A nanobody against a Patescibacteria nucleotidyltransferase domain

The target is a polymerase beta nucleotidyltransferase domain-containing protein from the Patescibacteria group, possibly just one domain of it. The site is largely helical, with aromatic and aliphatic side chains lying among charged ones. All structures and affinity changes here are predicted by computation, and none has been measured.

Target sequence: MKSTDIIIEQLKKTKPQAIILFGSAARGEMGKDSDFDLLVIQETKKDYFDRVREVRAEIRANVPLDIIVLTPKEARELPKKNSFFAQILKEGKLLYGRI

Starting nanobody (VHH): QVQLVETGGGLVQPGGSLRLSCTASGFYFLFYDMYWVRQAPGKGLEWLSGIKALDGTTSYARSVKGRFTISRDNAKNTLYLQMNSLQPDDTAVYFCVKLTLGPSADELIYYWGQGTQVTVSS

Computed backbone of the complex, before any changes:
């Protein structure tokens, strides 16, 4: 079982709407120091730092991870304000759920 | 590699203003809480101001509230500190600071820039 499959199963415990792979892994450009970059979309009322901490606490991974956690509303709004994030979503691959 | 580079320090007269900039690279700037911290000569660290990821909620130490304004430009990966009504006791090295989680979700790690000197002297 791939490390990504294990991570996705662990992340399901937070009841996400979607899990998206982005960054170098999504582009097929993994290098020796590359992280897995994951975007988790889920409803939450927590501030950003606490929501990331909560999600990170469910994962026991043996690979470097970078995790972004957005609400569905934030995922719709952020590309309008930030072209770098819009590019991230354009390149992303849906691993679980729906946007 | 996380890099934080402060600029905009210098010599200024009492009552003057300066704007500090911190250019960030090596991470997704938008998603991290950022802070300004200063150290006056022979003194400890003083946490001045913070700005949260995403919603941009700001906070200020009482010593600078009303005089200093933190802001960020997420499109330029740049953090700012506008400093007005400067006085001699604002003389310090000013640092840009990034907060992140460590390897454990209960650990906090702070990344620091090199600092920029601000000197307020008549």
């Amino acid at each position: 079982m791939k490390s990504t499959d294990i991570i996705i199963e662990q992340l399901k415990k937070t009841k996400p709407q979607a899990i998206i792979l982005f960054g170098s892994a999504a582009r097929g450009e993994m290098g020796k120091d590359s992280d897995f970059d994951l975007l988790v979309i889920q409803e939450t009322k927590k501030d950003y730092f606490d929501r990331v901490r909560e999600v990170r606490a469910e994962i026991r991974a043996n690979v470097p991870l970078d995790i972004i956690v957005l609400t569905p509303k934030e995922a719709r709004e952020l590309p309008k304000k930030n072209s770098f994030f819009a590019q991230i979503l354009k390149e992303g691959k849906l691993l679980y759920g729906r946007i | 590699q996380v890099q934080l580079v402060e600029t905009g320090g210098g010599l200024v007269q009492p009552g003057g203003s300066l704007r500090l900039s911190c250019t960030a690279s090596g991470f997704y700037f938008l998603f991290y809480d950022m802070y300004w911290v200063r150290q006056a000569p022979g003194k400890g660290l003083e946490w001045l101001s913070g700005i949260k990821a995403l919603d941009g909620t700001t906070s200020y130490a009482r010593s600078v509230k009303g005089r200093f304004t933190i802001s960020r430009d997420n499109a330029k990966n740049t953090l700012y500190l506008q400093m007005n009504s400067l006085q001699p006791d604002d003389t310090a090295v000013y640092f840009c600071v990034k907060l992140t989680l460590g390897p454990s979700a209960d650990e906090l790690i702070y990344y620091w820039g090199q600092g920029t000197q601000v000197t307020v002297s008549s």

Numbering runs sequentially along each chain rather than following an antibody scheme. The starting design is our initial baseline. Its CDR1 reaches from target F22 and D37 across to I68 and F85, CDR2 sits against target D47, Y48 and L70, and CDR3 follows the target helix from F49 to A57.

We begin with Y28→H in CDR1 and A105→D in CDR3. Y28 lies against target F22, D37, D66 and F84, hydrogen bonding to D37, while A105 touches target R56 and A57. The pair is expected to reduce affinity sharply. No reliable binding geometry emerges, so any attraction between the new aspartate and target R56 remains conjecture.

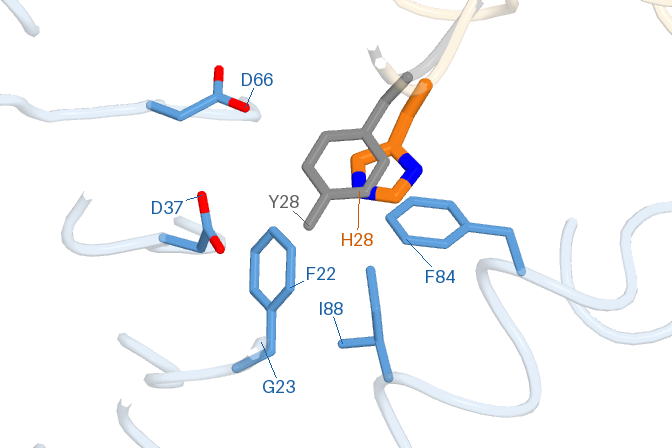
Y28→H, old side chain gray and new orange, with target F22, D37, D66 and F84 in blue. The close-ups each come from a single predicted structure, whose polar contacts are dashed; a bond that most other predictions lack is treated as absent in the text.

L54→K changes a CDR2 leucine resting on target Y48 and L70, and L101→Y changes a CDR3 leucine among target F49, V52, R53 and R56. A large reduction in affinity is expected. The mutant cannot be placed with confidence; charge on a hydrophobic patch or crowding against the helix could be responsible.

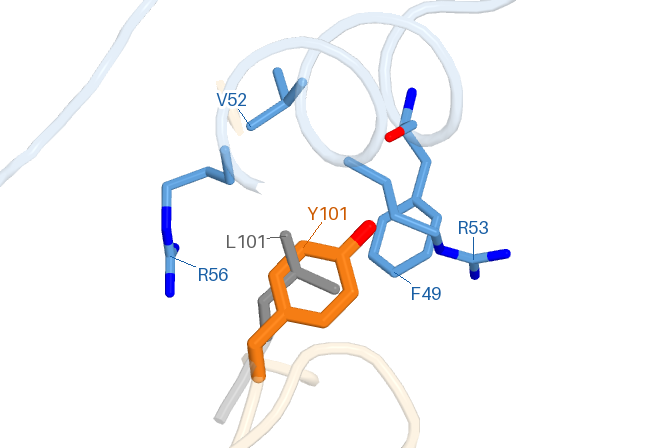
L101→Y overlaid on the baseline pose, with target F49, V52, R53 and R56.

Next come F31→N, D33→S and L108→I. In CDR1, F31 contacts target Y48, I68, L78 and F85, and D33 grazes target F49, the ring that CDR3's L108 leans on. This mutant is expected to reduce affinity greatly. Its position is uncertain, though a small amide seems a poor replacement for a ring in such nonpolar surroundings.

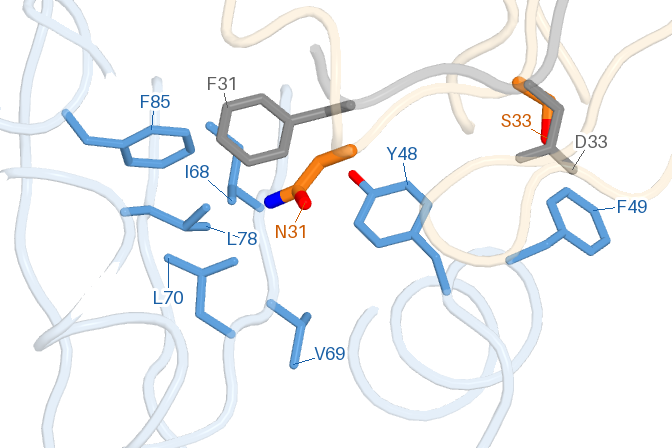
F31→N and D33→S, with target Y48, F49, I68, L78 and F85.

L30→I, L54→A and L108→Q alter a leucine in each loop, touching target L78, Y48 and L70, and F49 respectively. Affinity is expected to fall steeply. There is no dependable pose to inspect, but shortening one leucine and making another polar probably sacrifices hydrophobic burial.

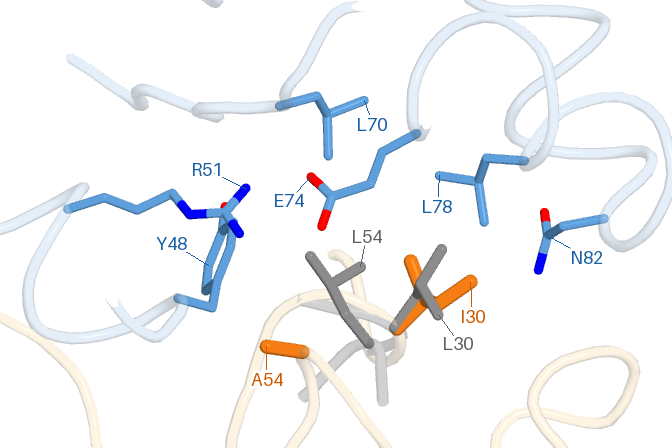
L54→A and L30→I overlaid on the baseline pose, with target Y48, L70 and L78.

Y28→R, F31→V and L54→D replace the tyrosine bonded to target D37 and two side chains on target Y48. Together they are expected to reduce affinity severely. The binding mode is unresolved; plausibly, losing rings and adding charges suits this aromatic surface badly.

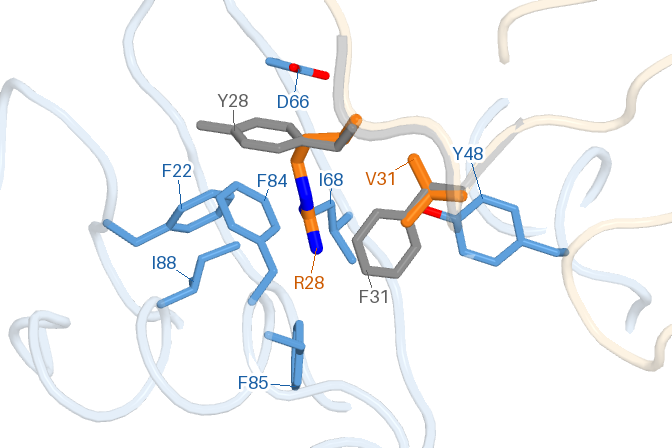
Y28→R and F31→V overlaid on the baseline pose, with target F22, Y48, D66 and F84.

Another mutant combines Y28→H, L54→I and L101→W, where the original residues meet the target around F84, Y48 and V52 respectively. It is expected to reduce affinity. The mutations broadly preserve aromatic or hydrophobic character, suggesting that shape matters too, but the model is too uncertain to show where.

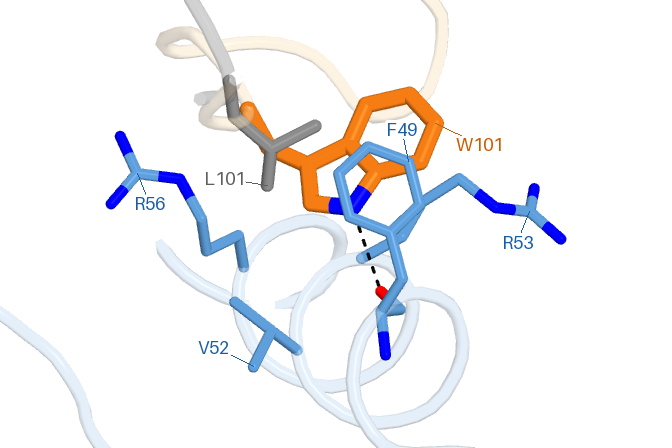
L101→W, with target F49, V52, R53 and R56.

F31→I and L101→S shrink the ring beside target I68 and the leucine on the target helix. The expected effect is reduced affinity. The new contacts cannot be trusted, although serine would presumably cover target F49 and V52 less well.

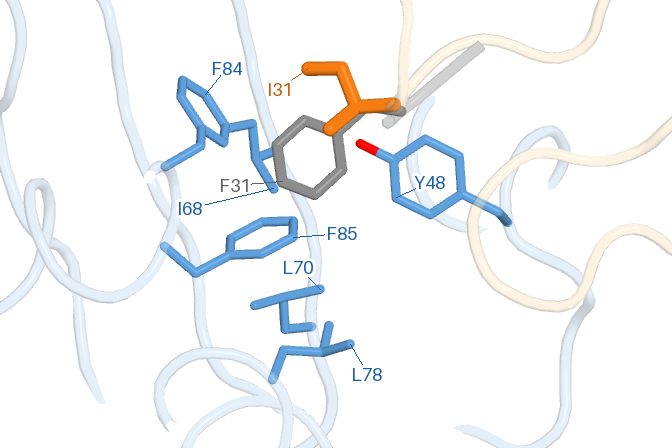
F31→I, with target Y48, I68, L78 and F85.

Now take K52→R, A53→G and T100→S. In CDR2, K52 forms a salt bridge with target D47 and A53 touches target Y48; T100 in CDR3 has no lasting partner. These mutations are expected to reduce affinity. No clear pose results, so losing the alanine methyl is only a candidate explanation.

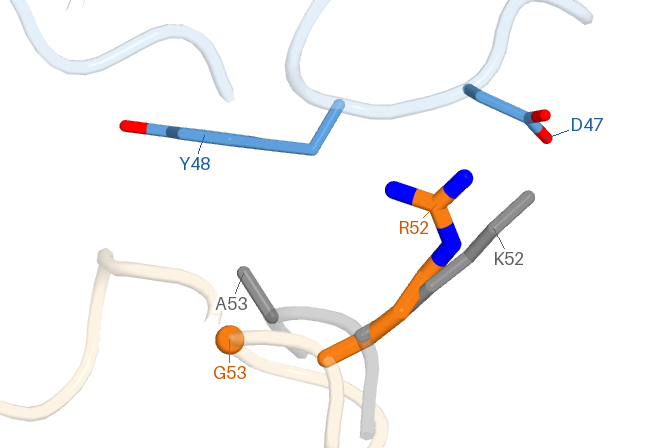
K52→R and A53→G, with target D47 and Y48.

D33→N and D55→S neutralize two aspartates, one brushing target F49 and the other in CDR2 without a persistent contact. This is expected to enhance affinity, and both mutations enter the baseline. N33 still only skims F49, S55 gains no partner, and nanobody Y28 loses its hydrogen bond to target D37. The contacts do not explain the gain; perhaps less charge near the interface makes shedding water cheaper.

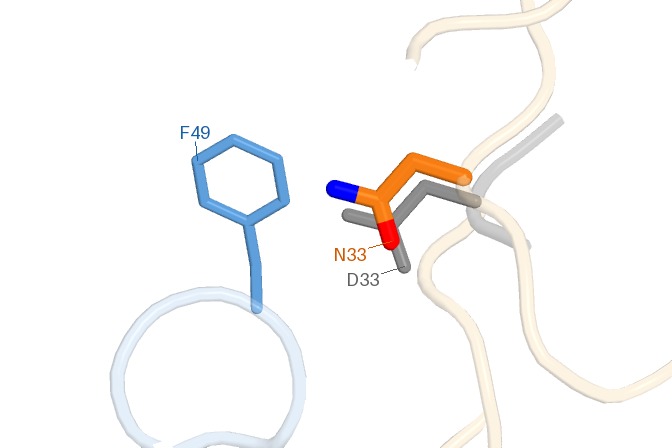
D33→N, with target F49.

On this baseline, F31→I trims the residue touching target Y48, I68, L78 and F85, while L101→W enlarges the one touching target F49, V52, R53 and R56. The combination is expected to reduce affinity. I31 loses L78, and W101 hydrogen bonds to the F49 backbone but gives up V52 and R56, suggesting that the indole fits the helix less well. Nanobody L30 also shifts from target L78 to F85, and nanobody Y32 loses its hydrogen bond to target D66.

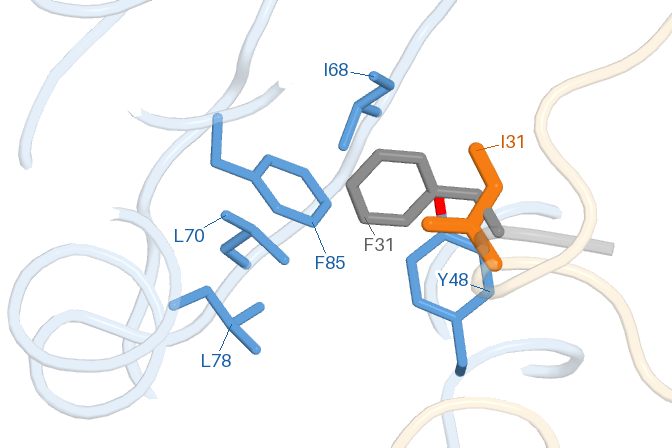
F31→I, with target Y48, I68, L70, L78 and F85.

F31→I is then paired with K52→R, changing the same ring and the lysine bridged to target D47. Lower affinity is expected. R52 keeps the bridge and lies against D47, but I31 holds only target Y48 and I68. Nanobody L30 again moves to target F85, and the bond from nanobody Y32 again breaks. Thinner CDR1 packing may account for the loss.

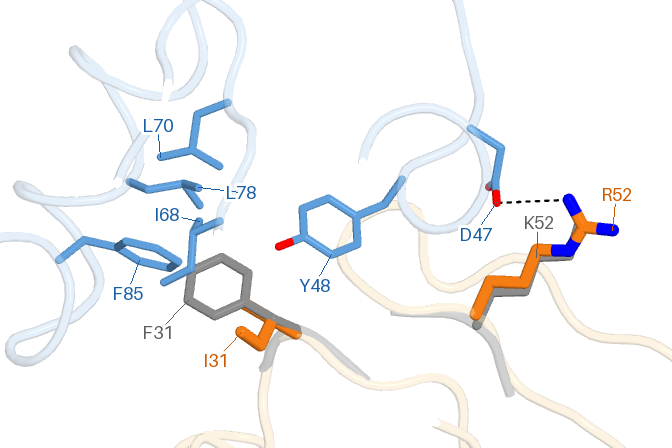
F31→I and K52→R, with target D47, Y48, I68 and F85.

Y32→K and L108→I replace the CDR1 hydrogen bond partner of target D66 and a leucine on target F49. Predicted affinity is essentially unchanged, and neither mutation is kept. K32 forms a salt bridge with D66, I108 stays on F49, and nanobody Y28 recovers its packing and hydrogen bond with target D37. This looks like an exchange of comparable interactions.

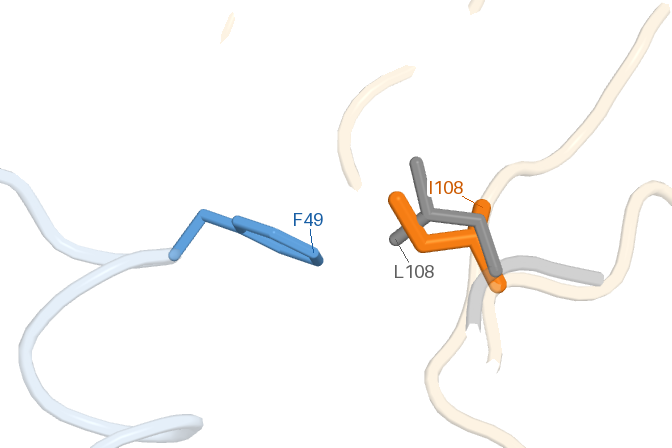
L108→I, with target F49.

Consider F29→I, F31→I and K52→R. F29 in CDR1 has no stable target contact, F31 sits in the hydrophobic patch around target I68, and K52 pairs with target D47. This mutant is expected to enhance affinity greatly and becomes the baseline. I31 touches target Y48, I68 and now F84, R52 retains the bridge, and nanobody L30 and L54 both reach target F85. Nanobody Y28, L30 and Y32 give up their links to target F22, L78 and D66 respectively. Only F29→I separates this mutant from the earlier F31→I and K52→R pair, so it makes the difference in this background, probably indirectly, by letting CDR1 settle differently on the target's phenylalanines.

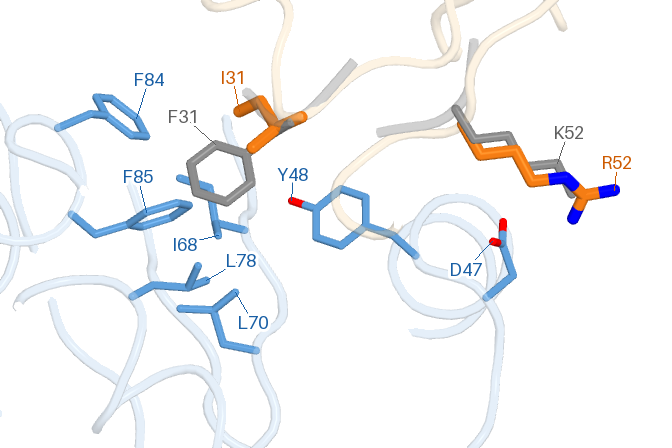
F31→I and K52→R, with target D47, Y48, I68, F84 and F85.

From there, L30→I, I31→F and A53→G change the leucine on target F85, the isoleucine on target Y48, I68 and F84, and the alanine on Y48. They are expected to reduce affinity. The restored ring adds F85 to its position's contacts, but I30 and G53 hardly reach their partners, and nanobody L54 loses F85. Looser packing around the ring may outweigh what it gains.

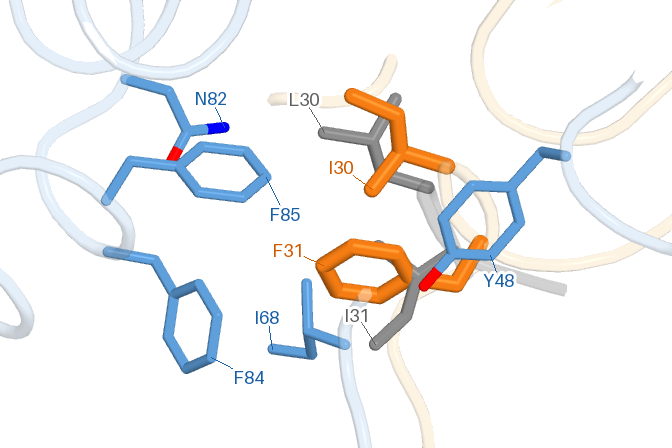
I31→F and L30→I, with target Y48, I68, F84 and F85.

L54→F and L108→D replace the leucine between target Y48 and F85 and the one on target F49. Expected affinity drops by a wide margin. F54 meets target Y48, L70 and L78 but not F85, D108 leaves F49 for a salt bridge with target R53, and nanobody I31 loses target F84. The new ion pair apparently cannot make up for the disturbed packing on those rings.

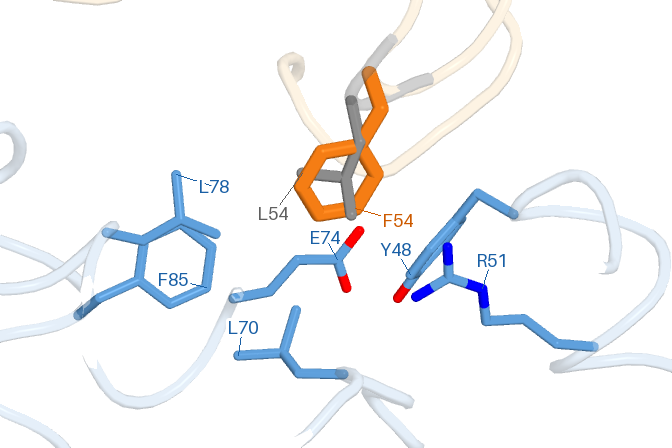
L54→F, with target Y48, L70, L78 and F85.

With N33→S, G102→V and A105→V, we change a light contact on target F49 and two small CDR3 residues. G102 makes a backbone hydrogen bond to target R56; A105 makes one to target R53 and rests on R56 and A57. The mutations are expected to reduce affinity strongly. No convincing complex is modelled, but branched valines could keep the loop from approaching the helix.

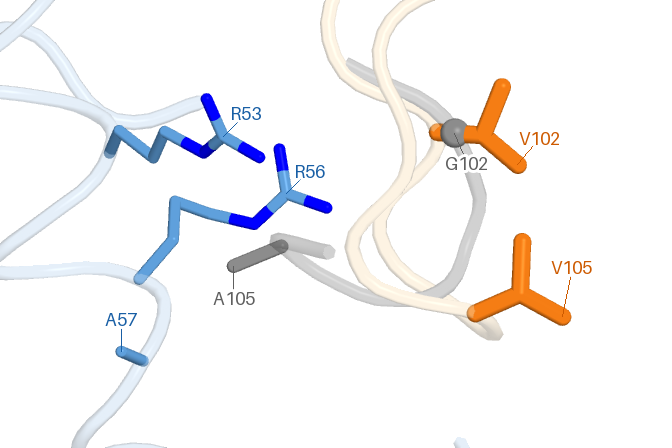
A105→V and G102→V overlaid on the baseline pose, with target R53, R56 and A57.

L54→D and L101→F exchange the leucine on target Y48 and F85 and the leucine spanning target F49 to R56. A much reduced affinity is expected. The geometry is again in doubt; a carboxylate among aromatic rings and extra bulk on the helix are both plausible causes.

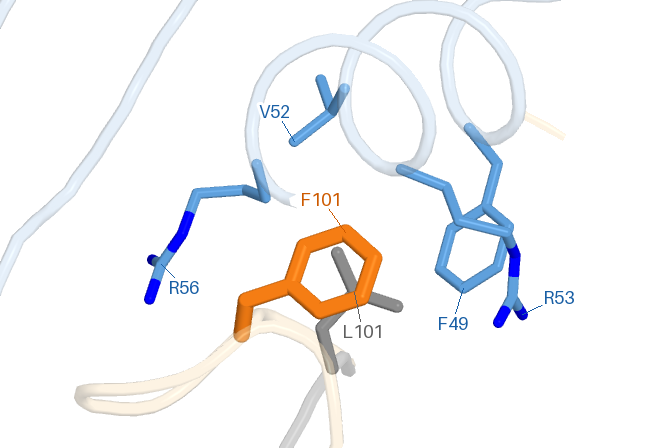
L101→F, with target F49, V52, R53 and R56.

The best design overall carries F29→I, F31→I, D33→N, K52→R and D55→S. Together these are expected to enhance affinity greatly over the start, although confidence in the predicted interface is only moderate.

Final nanobody: QVQLVETGGGLVQPGGSLRLSCTASGFYILIYNMYWVRQAPGKGLEWLSGIRALSGTTSYARSVKGRFTISRDNAKNTLYLQMNSLQPDDTAVYFCVKLTLGPSADELIYYWGQGTQVTVSS

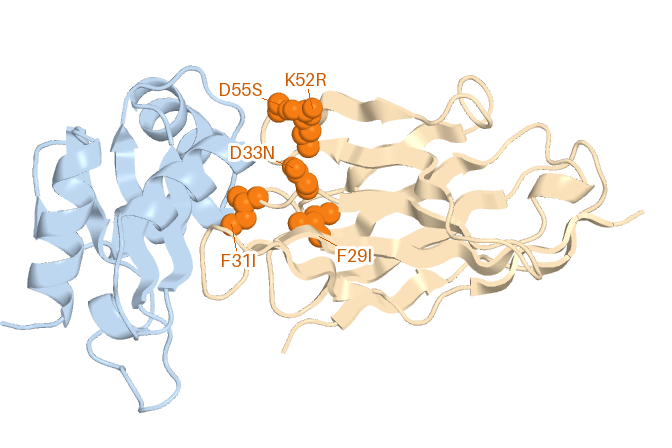
The final complex, target pale blue and nanobody pale orange, with side chains that differ from the start as orange spheres.

The predictions favor a binder that covers this target's aromatic rings with mostly aliphatic side chains. Nanobody L30, I31, A53 and L54, helped by Y28, cover the patch formed by target Y48, I68, F84 and F85, with I31 favored only alongside I29. Nanobody L99, L101 and L108 gather around target F49, and isoleucine appears tolerable at 108. Small residues at nanobody 102 and 105 seem to allow backbone hydrogen bonds to target R56 and R53, a basic residue at 52 pairs with target D47, and neutral residues at nanobody 33 and 55 are favored as a pair.

The things to avoid are less certain, since those mutations always came in combination. The predictions disfavor mutants with charge at nanobody 54, an aromatic ring or serine at 101, a polar side chain at 31 or 108, glycine at 53, or added bulk at 102 and 105.